The target is a type II toxin-antitoxin system VapC family toxin from a Thermoprotei archaeon.

Target sequence: MIYDTSIVIEMIRRNRFAEGSISVLTLIEVLRGVKSSKREKTKKLLEEIFDIYYLDNEIILKYCELYNFLKKEGKLIPDADLIIAATALTYGEELITKDKHFLVLEKAGLRVTVLD

Starting minibinder sequence: QNIREMRETAERQRRAVAQIRRELEENGDDNEEITAIINALLSTFDSLLSLLDESDDDHGGEHGGRRRRRIRRLLRRIRRLMRRLIELLEEEQQ

Predicted structure:
């Protein structure tokens, strides 16, 4: 399974991590919100715990497909979230999130679980 | 290679890590990094054991190959996290 930024932030707040994967976009979003003095230590911790999906050709092409789909529906979501969804779709991962806006992509085949 | 041997080894290792967690808690050790690594390890063992319990299919094919790749990935993650845990515990004794 792949965790979005909202879930990883919660894991950090509680200091309770579960097995899984994250996008490099989640890594970026988390680290930009962490105090500068803790950033390298936090990056190392996340890299030890999670497998990280970097951007590759298939994710890039999937992102473009999803962008056009949502644009036509008038339901665009933030680019980082769309890249995370593209990663999940490309590699057949279930997406775990606190954000309901990912539900618009179930029609595109995204398997998503929204947690409270 | 043997699924039963892997399962027994994973269960034994999981119990050892859980025991380390209990001992740290009894001693009042609240090291945040050690706690994070231990809980990630226990979650990884649980994923591995669940996968091994689902692996009653003994023939190869695409399903068998995918399962073996996932098992290897989880085993690599366990090794990485165990190495990190040992490093942190040694540093704490300094």
């Amino acid at each position: 399974m792949i965790y979005d930024t909202s879930i990883v932030i919660e894991m950090i707040r509680r200091n309770r991590f579960a097995e899984g994967s994250i996008s490099v976009l989640t890594l970026i979003e988390v680290l930009r919100g962490v105090k500068s003095s803790k950033r390298e230590k936090t990056k190392k911790l996340l890299e030890e715990i999670f497998d990280i999906y970097y951007l590759d050709n298939e994710i890039i092409l999937k992102y473009c497909e999803l962008y056009n789909f949502l644009k036509k529906e008038g339901k665009l979501i933030p680019d980082a979230d769309l890249i995370i969804a593209a990663t999940a779709l490309t590699y057949g991962e279930e997406l775990i999130t606190k954000d309901k806006h990912f539900l618009v992509l179930e029609k595109a085949g995204l398997r998503v679980t929204v947690l409270d | 290679q043997n699924i039963r041997e892997m399962r027994e080894t994973a269960e034994r290792q999981r119990r050892a890590v859980a025991q380390i967690r209990r001992e740290l808690e009894e001693n009042g050790d609240d090291n945040e990094e050690i706690t994070a690594i231990i809980n990630a390890l226990l979650s990884t063992f649980d994923s591995l054991l669940s996968l091994l319990d689902e692996s009653d299919d003994d023939h190869g094919g695409e399903h068998g190959g995918r399962r073996r790749r996932r098992i290897r990935r989880l085993l690599r993650r366990i090794r990485r996290l165990m190495r990190r845990l040992i490093e942190l515990l040694e540093e704490e004794q300094q």

All structures and binding effects described here are predicted by computation, and none has been measured.

Q: Would N39Q with S43K help or hurt the binder's interaction with the target?

A: Hurt, and badly, the prediction says. In the binder's second helix, Asn39 only grazes target Asn15 and Phe17, while Ser43 rests against target Ala18 and Glu19 and hydrogen bonds to the Glu19 backbone. The variant cannot be placed reliably on the target. A long lysine may not fit where serine sits so close to the backbone, though either mutation could be responsible.

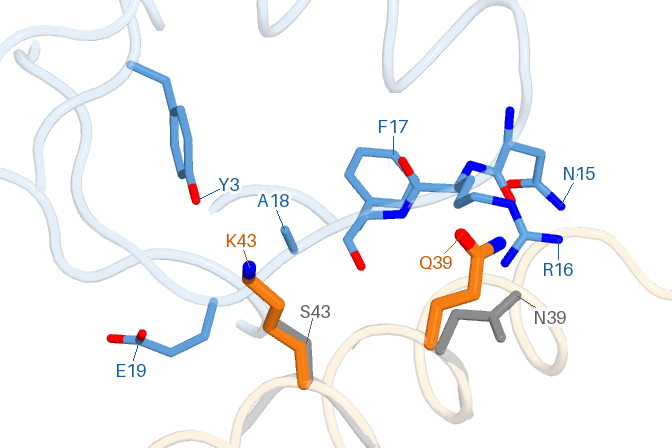
S43K and N39Q overlaid on the earlier pose, with old side chains gray, new ones orange and target residues, including Asn15 through Glu19, blue. Only one of the repeated predictions is pictured each time, with dashes for its possible hydrogen bonds; a bond that most other predictions lack is treated as absent in the text.

Q: Does A40L with R73L improve binding to the target?

A: No, predicted binding is much worse. Binder Ala40 lies against target Ile49, and Arg73, in the binder's third helix, forms a salt bridge with target Asp51. With both turned to leucine, no dependable binding position emerges. Crowding at position 40 and the missing charge at 73 are both possible causes.

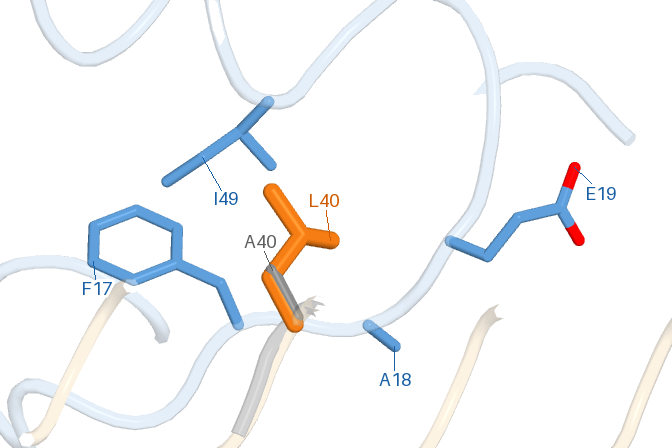
A40L overlaid on the earlier pose, near target Phe17, Ala18, Glu19 and Ile49.

Q: Do R70A and R73Y make the binder less effective?

A: Yes, far less effective in the model. Binder Arg70 brushes target Glu19, and Arg73 pairs with target Asp51. The variant's placement is uncertain, perhaps because it removes two positive charges facing an acidic patch.

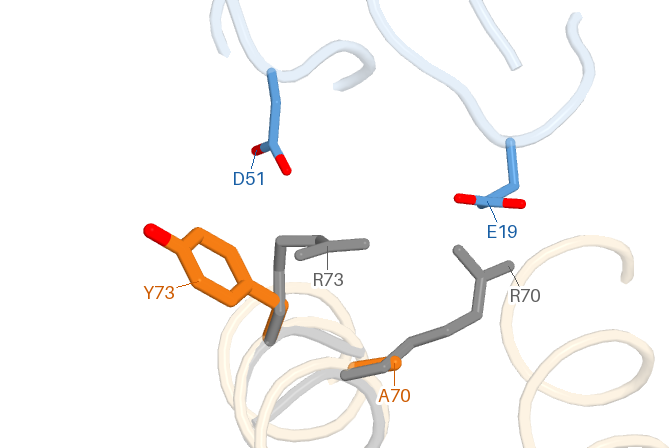
R73Y and R70A overlaid on the earlier pose, beside target Glu19 and Asp51.

Q: How does S43P with R84Q rate: helps, hurts, or neutral?

A: It hurts predicted binding severely, leaving no trustworthy pose. Binder Arg84 sits near target Lys44, so glutamine might ease a repulsion. But proline lacks the hydroxyl that binder Ser43 offers the target's Glu19 backbone, and it tends to break helices, making it the likelier culprit.

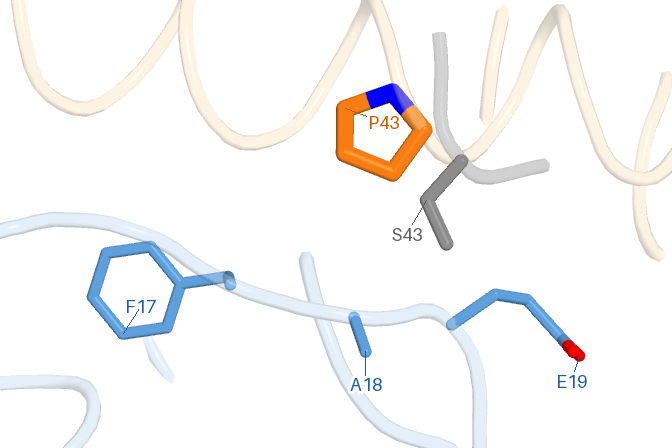
S43P beside target Phe17, Ala18 and Glu19.

Q: Would E32V with I86G help or hurt the interaction?

A: Hurt, according to the prediction. Binder position 32 keeps its backbone hydrogen bond to target Asn15, and position 86 has no lasting target contact before or after, so the contacts do not explain the loss. Valine and glycine both favor helices less than the residues they replace, which may matter.

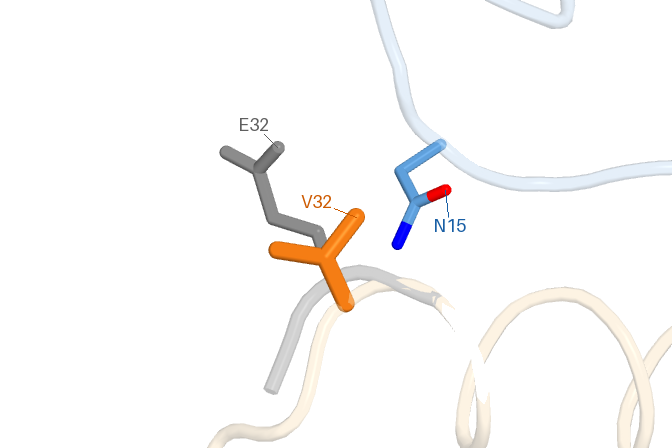
E32V beside target Asn15.

Q: Does T35S with R73L improve binding?

A: No, it is predicted to be roughly neutral. Binder position 35 skims target Asn15 either way. Leu73 gives up the salt bridge to target Asp51, but binder Arg70 gains one with target Glu19. Binder Leu74 and Arg77 stop packing against Glu19, and Arg77 instead meets target Gly20 and hydrogen bonds to Ser21. Neighboring arginines seem to cover for Arg73, which casts suspicion on A40L in the earlier pairing.

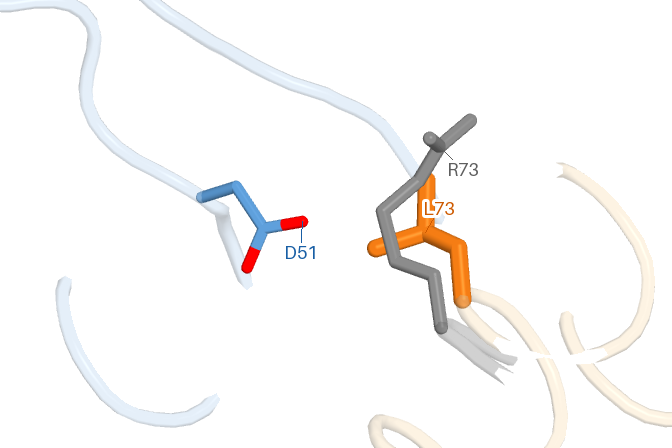
R73L beside target Asp51.

Q: Do A36S and R77K render the binder less effective?

A: Yes, modelled binding falls sharply. Binder Ser36 keeps alanine's contacts with target Phe17 and Leu45 and adds a hydrogen bond to target Asn15. Binder Lys77 keeps the salt bridges to target Glu19 and Asp51 and adds hydrogen bonds to the backbone of target Gly20 and Ile49. These contacts do not account for the drop, although burying a hydroxyl against hydrophobic residues could be costly.

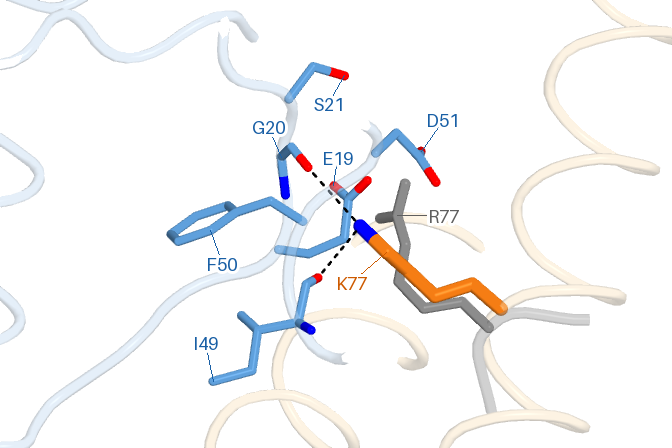
R77K among target Glu19, Gly20, Ser21, Ile49, Phe50 and Asp51.

Q: How does T35I with N39T rate: helps, hurts, or neutral?

A: It helps predicted binding greatly, and this variant replaces the starting design as the running best. Where binder Asn39 made only glancing contact, Thr39 presses against target Arg16 and hydrogen bonds to the Phe17 backbone. Binder Ile35 lightly touches target Arg16 as well as Asn15. Threonine's short, hydroxyl-bearing side chain appears to suit this target loop, though the two mutations are not tested apart.

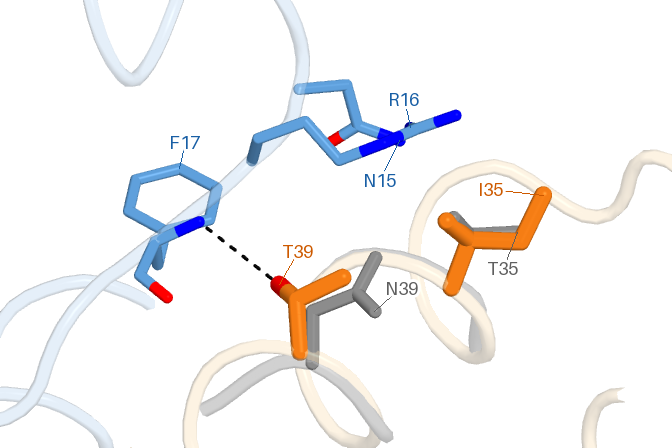
N39T and T35I beside target Asn15, Arg16 and Phe17.

Q: Would adding E32V and E92D to the running best help or hurt?

A: Hurt, by the computation. The backbone hydrogen bond from binder position 32 to target Asn15 survives, and binder position 92 makes no stable target contact, so again the contacts give no reason. Two losing variants now share E32V, which suggests that valine is a poor fit there.

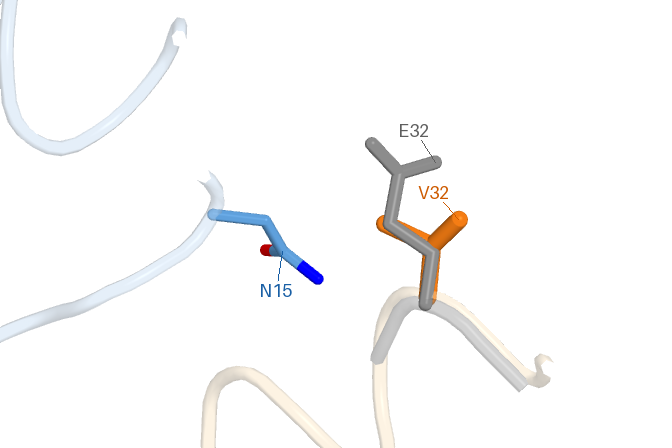
E32V next to target Asn15.

Q: Does G60S with L75V improve binding?

A: No, expected binding is about the same. Position 60 lies in a binder loop and position 75 in the third helix. Neither engages the target consistently before or after mutation, which probably explains the tolerance.

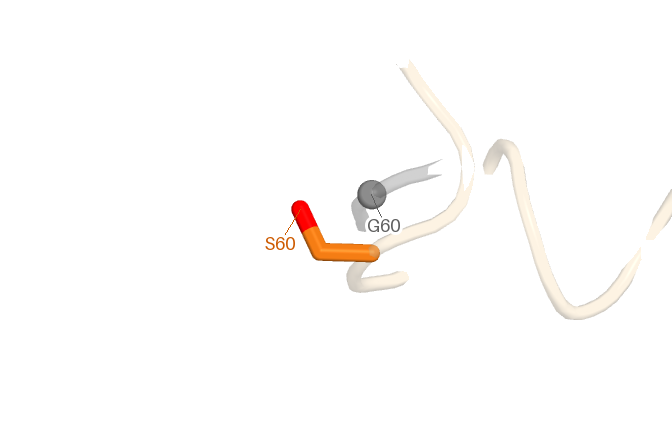
G60S, with no target residue near enough to draw.

Q: Do R21Q and I35Y make the binder less effective?

A: No, it is predicted to be about equally effective. Gln21, in the binder's first helix, removes a positive charge near target Arg16. Binder Tyr35 grazes only target Asn15, where isoleucine also grazed Arg16. Neither position seems to bear much load, unless their effects cancel.

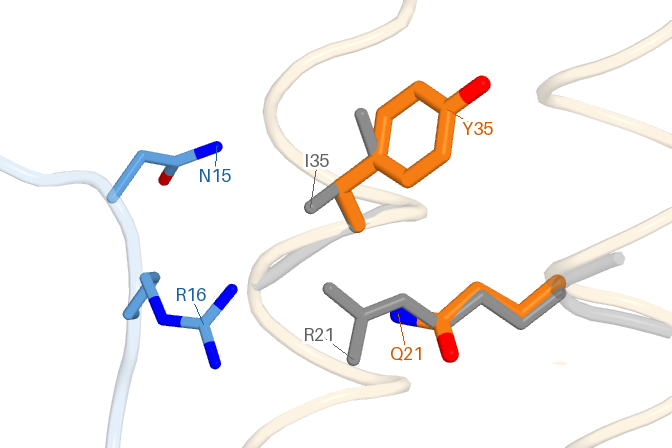
I35Y and R21Q near target Asn15 and Arg16.

Q: How does A40F with R77P rate: helps, hurts, or neutral?

A: It hurts computed binding heavily, and the binder shifts on the target. Binder Phe40 reaches target Phe17, Ala18 and Glu19 as well as Ile49, while Pro77 loses arginine's salt bridge to target Asp51. New salt bridges join binder Arg73 to target Glu93 and binder Arg76 to target Asp51, but binder Ala36 leaves target Leu45. The ring may wedge the surfaces apart, and proline may distort the third helix.

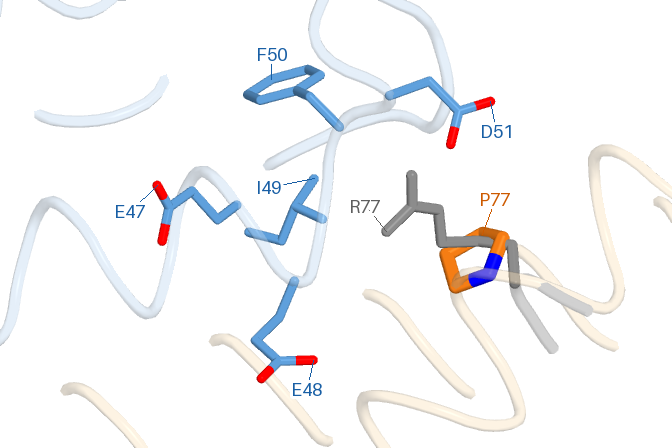
R77P beside target Glu47 through Asp51.

Q: Would T44N with R66A help or hurt the interaction?

A: Help, in the prediction, and both mutations join the running best. Binder Asn44 lies against target Glu19 as threonine did, and position 66 has no steady contact either way. The changes appear elsewhere: binder Arg73 gains a salt bridge to target Glu93, and binder Arg80 and Leu81 settle against target Glu48 and Ile49, respectively. Target Glu48 loses a repulsive neighbor in binder Glu33, but also a salt bridge with binder Arg84. The benefit may come from a subtle reseating that cannot be assigned to one mutation.

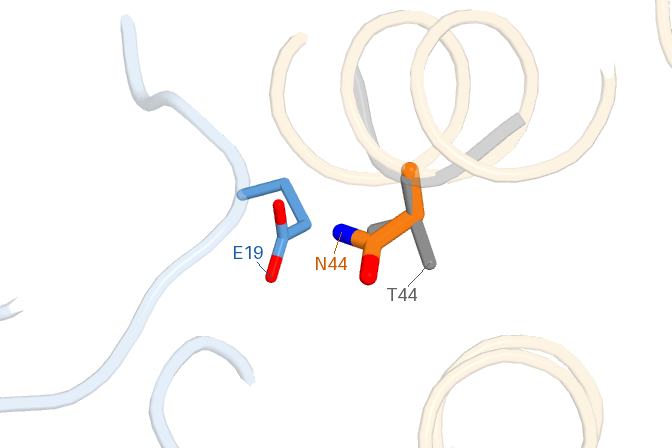
T44N beside target Glu19.

Q: Does A40G with N44T improve binding?

A: No, it makes predicted binding worse. Binder Gly40 loses alanine's packing against target Ile49 and only skims Phe17. Binder Thr44 still meets target Glu19. Binder Arg84 regains its bridge to target Glu48, but Arg73 loses target Glu93, and Arg80 loses its packing on Glu48 and its bridge to Asp51. Both the missing methyl group and the return to threonine may contribute.

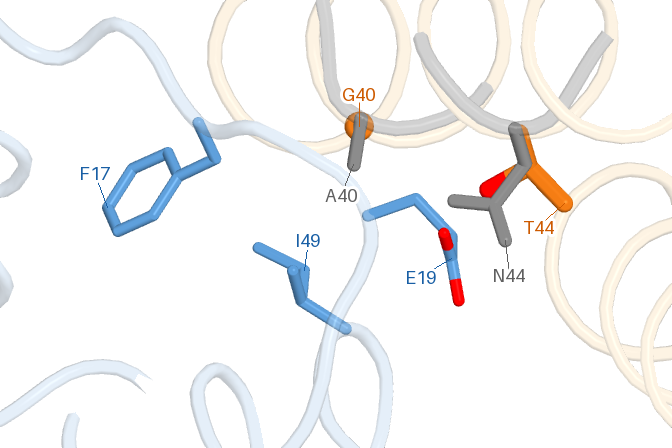
A40G and N44T near target Phe17, Glu19 and Ile49.

Q: Do I35H and A40M render the binder less effective?

A: Yes, much less effective as modelled, with no convincing pose. Binder Ile35 only brushes target Asn15 and Arg16, and that position has accepted other residues. Methionine in the space between binder position 40 and target Ile49 is therefore the likelier problem, in line with the leucine and phenylalanine variants.

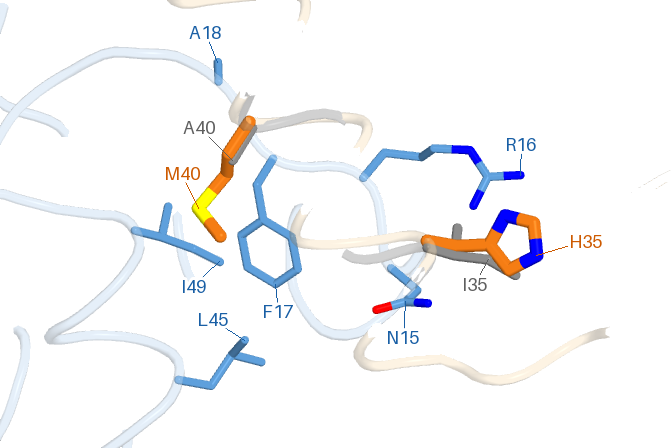
A40M and I35H overlaid on the earlier pose, near target Asn15, Arg16, Phe17, Leu45 and Ile49.

Q: How does E32Q with I35L rate: helps, hurts, or neutral?

A: Neutral for predicted binding, so neither mutation is kept. Binder Gln32 retains the backbone hydrogen bond to target Asn15 and adds another bond to it, while Leu35 just grazes the same residue. A hydrogen bond at the edge of an interface may gain little because it competes with water.

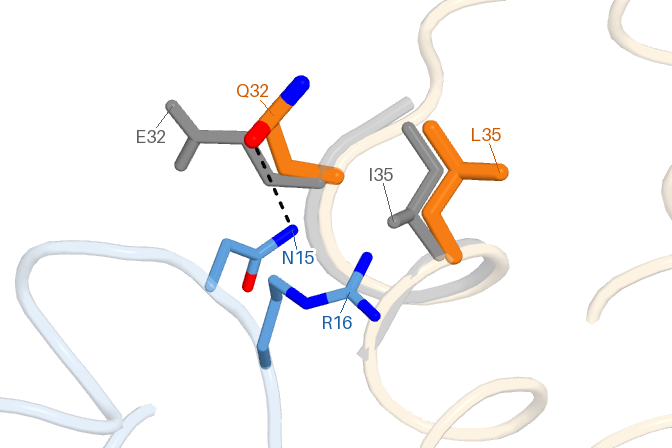
E32Q and I35L beside target Asn15 and Arg16.

The best design overall carries T35I, N39T, T44N and R66A. It is predicted to bind far better than the start, with a confidently modelled interface.

Final sequence: QNIREMRETAERQRRAVAQIRRELEENGDDNEEIIAIITALLSNFDSLLSLLDESDDDHGGEHGGARRRRIRRLLRRIRRLMRRLIELLEEEQQ

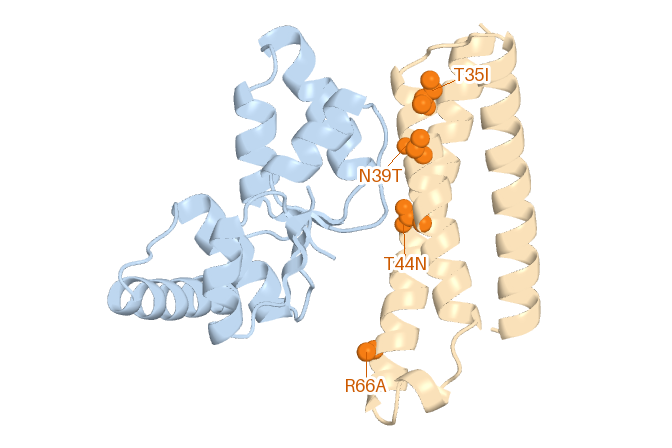
The final complex, with the target pale blue, the binder pale orange and side chains that differ from the start as orange spheres.

The predictions favor a second helix with compact side chains facing the target. Binder Ala36, Ile37 and Ala40 cover the hydrophobic patch of target Phe17, Leu45 and Ile49. Short polar residues follow the target loop: binder Thr39 and Ser43 hydrogen bond to its backbone, while Asn44 and Ser47 meet target Glu19. On the third helix, they favor arginines at 70, 73, 77 and 80 facing target Glu19, Glu48, Asp51 and Glu93, with binder Leu74 and Leu81 packing alongside. Binder positions 21, 35, 60 and 75 appear tolerant, as does 73 when the nearby arginines remain.

Because mutations come in pairs, the cautions are inferences. The predictions disfavor replacing binder Ala40 with either bulk or glycine, proline in the contact helices, lysine at 43, valine at 32, removing Arg70 and Arg73 together, and combining A36S with R77K.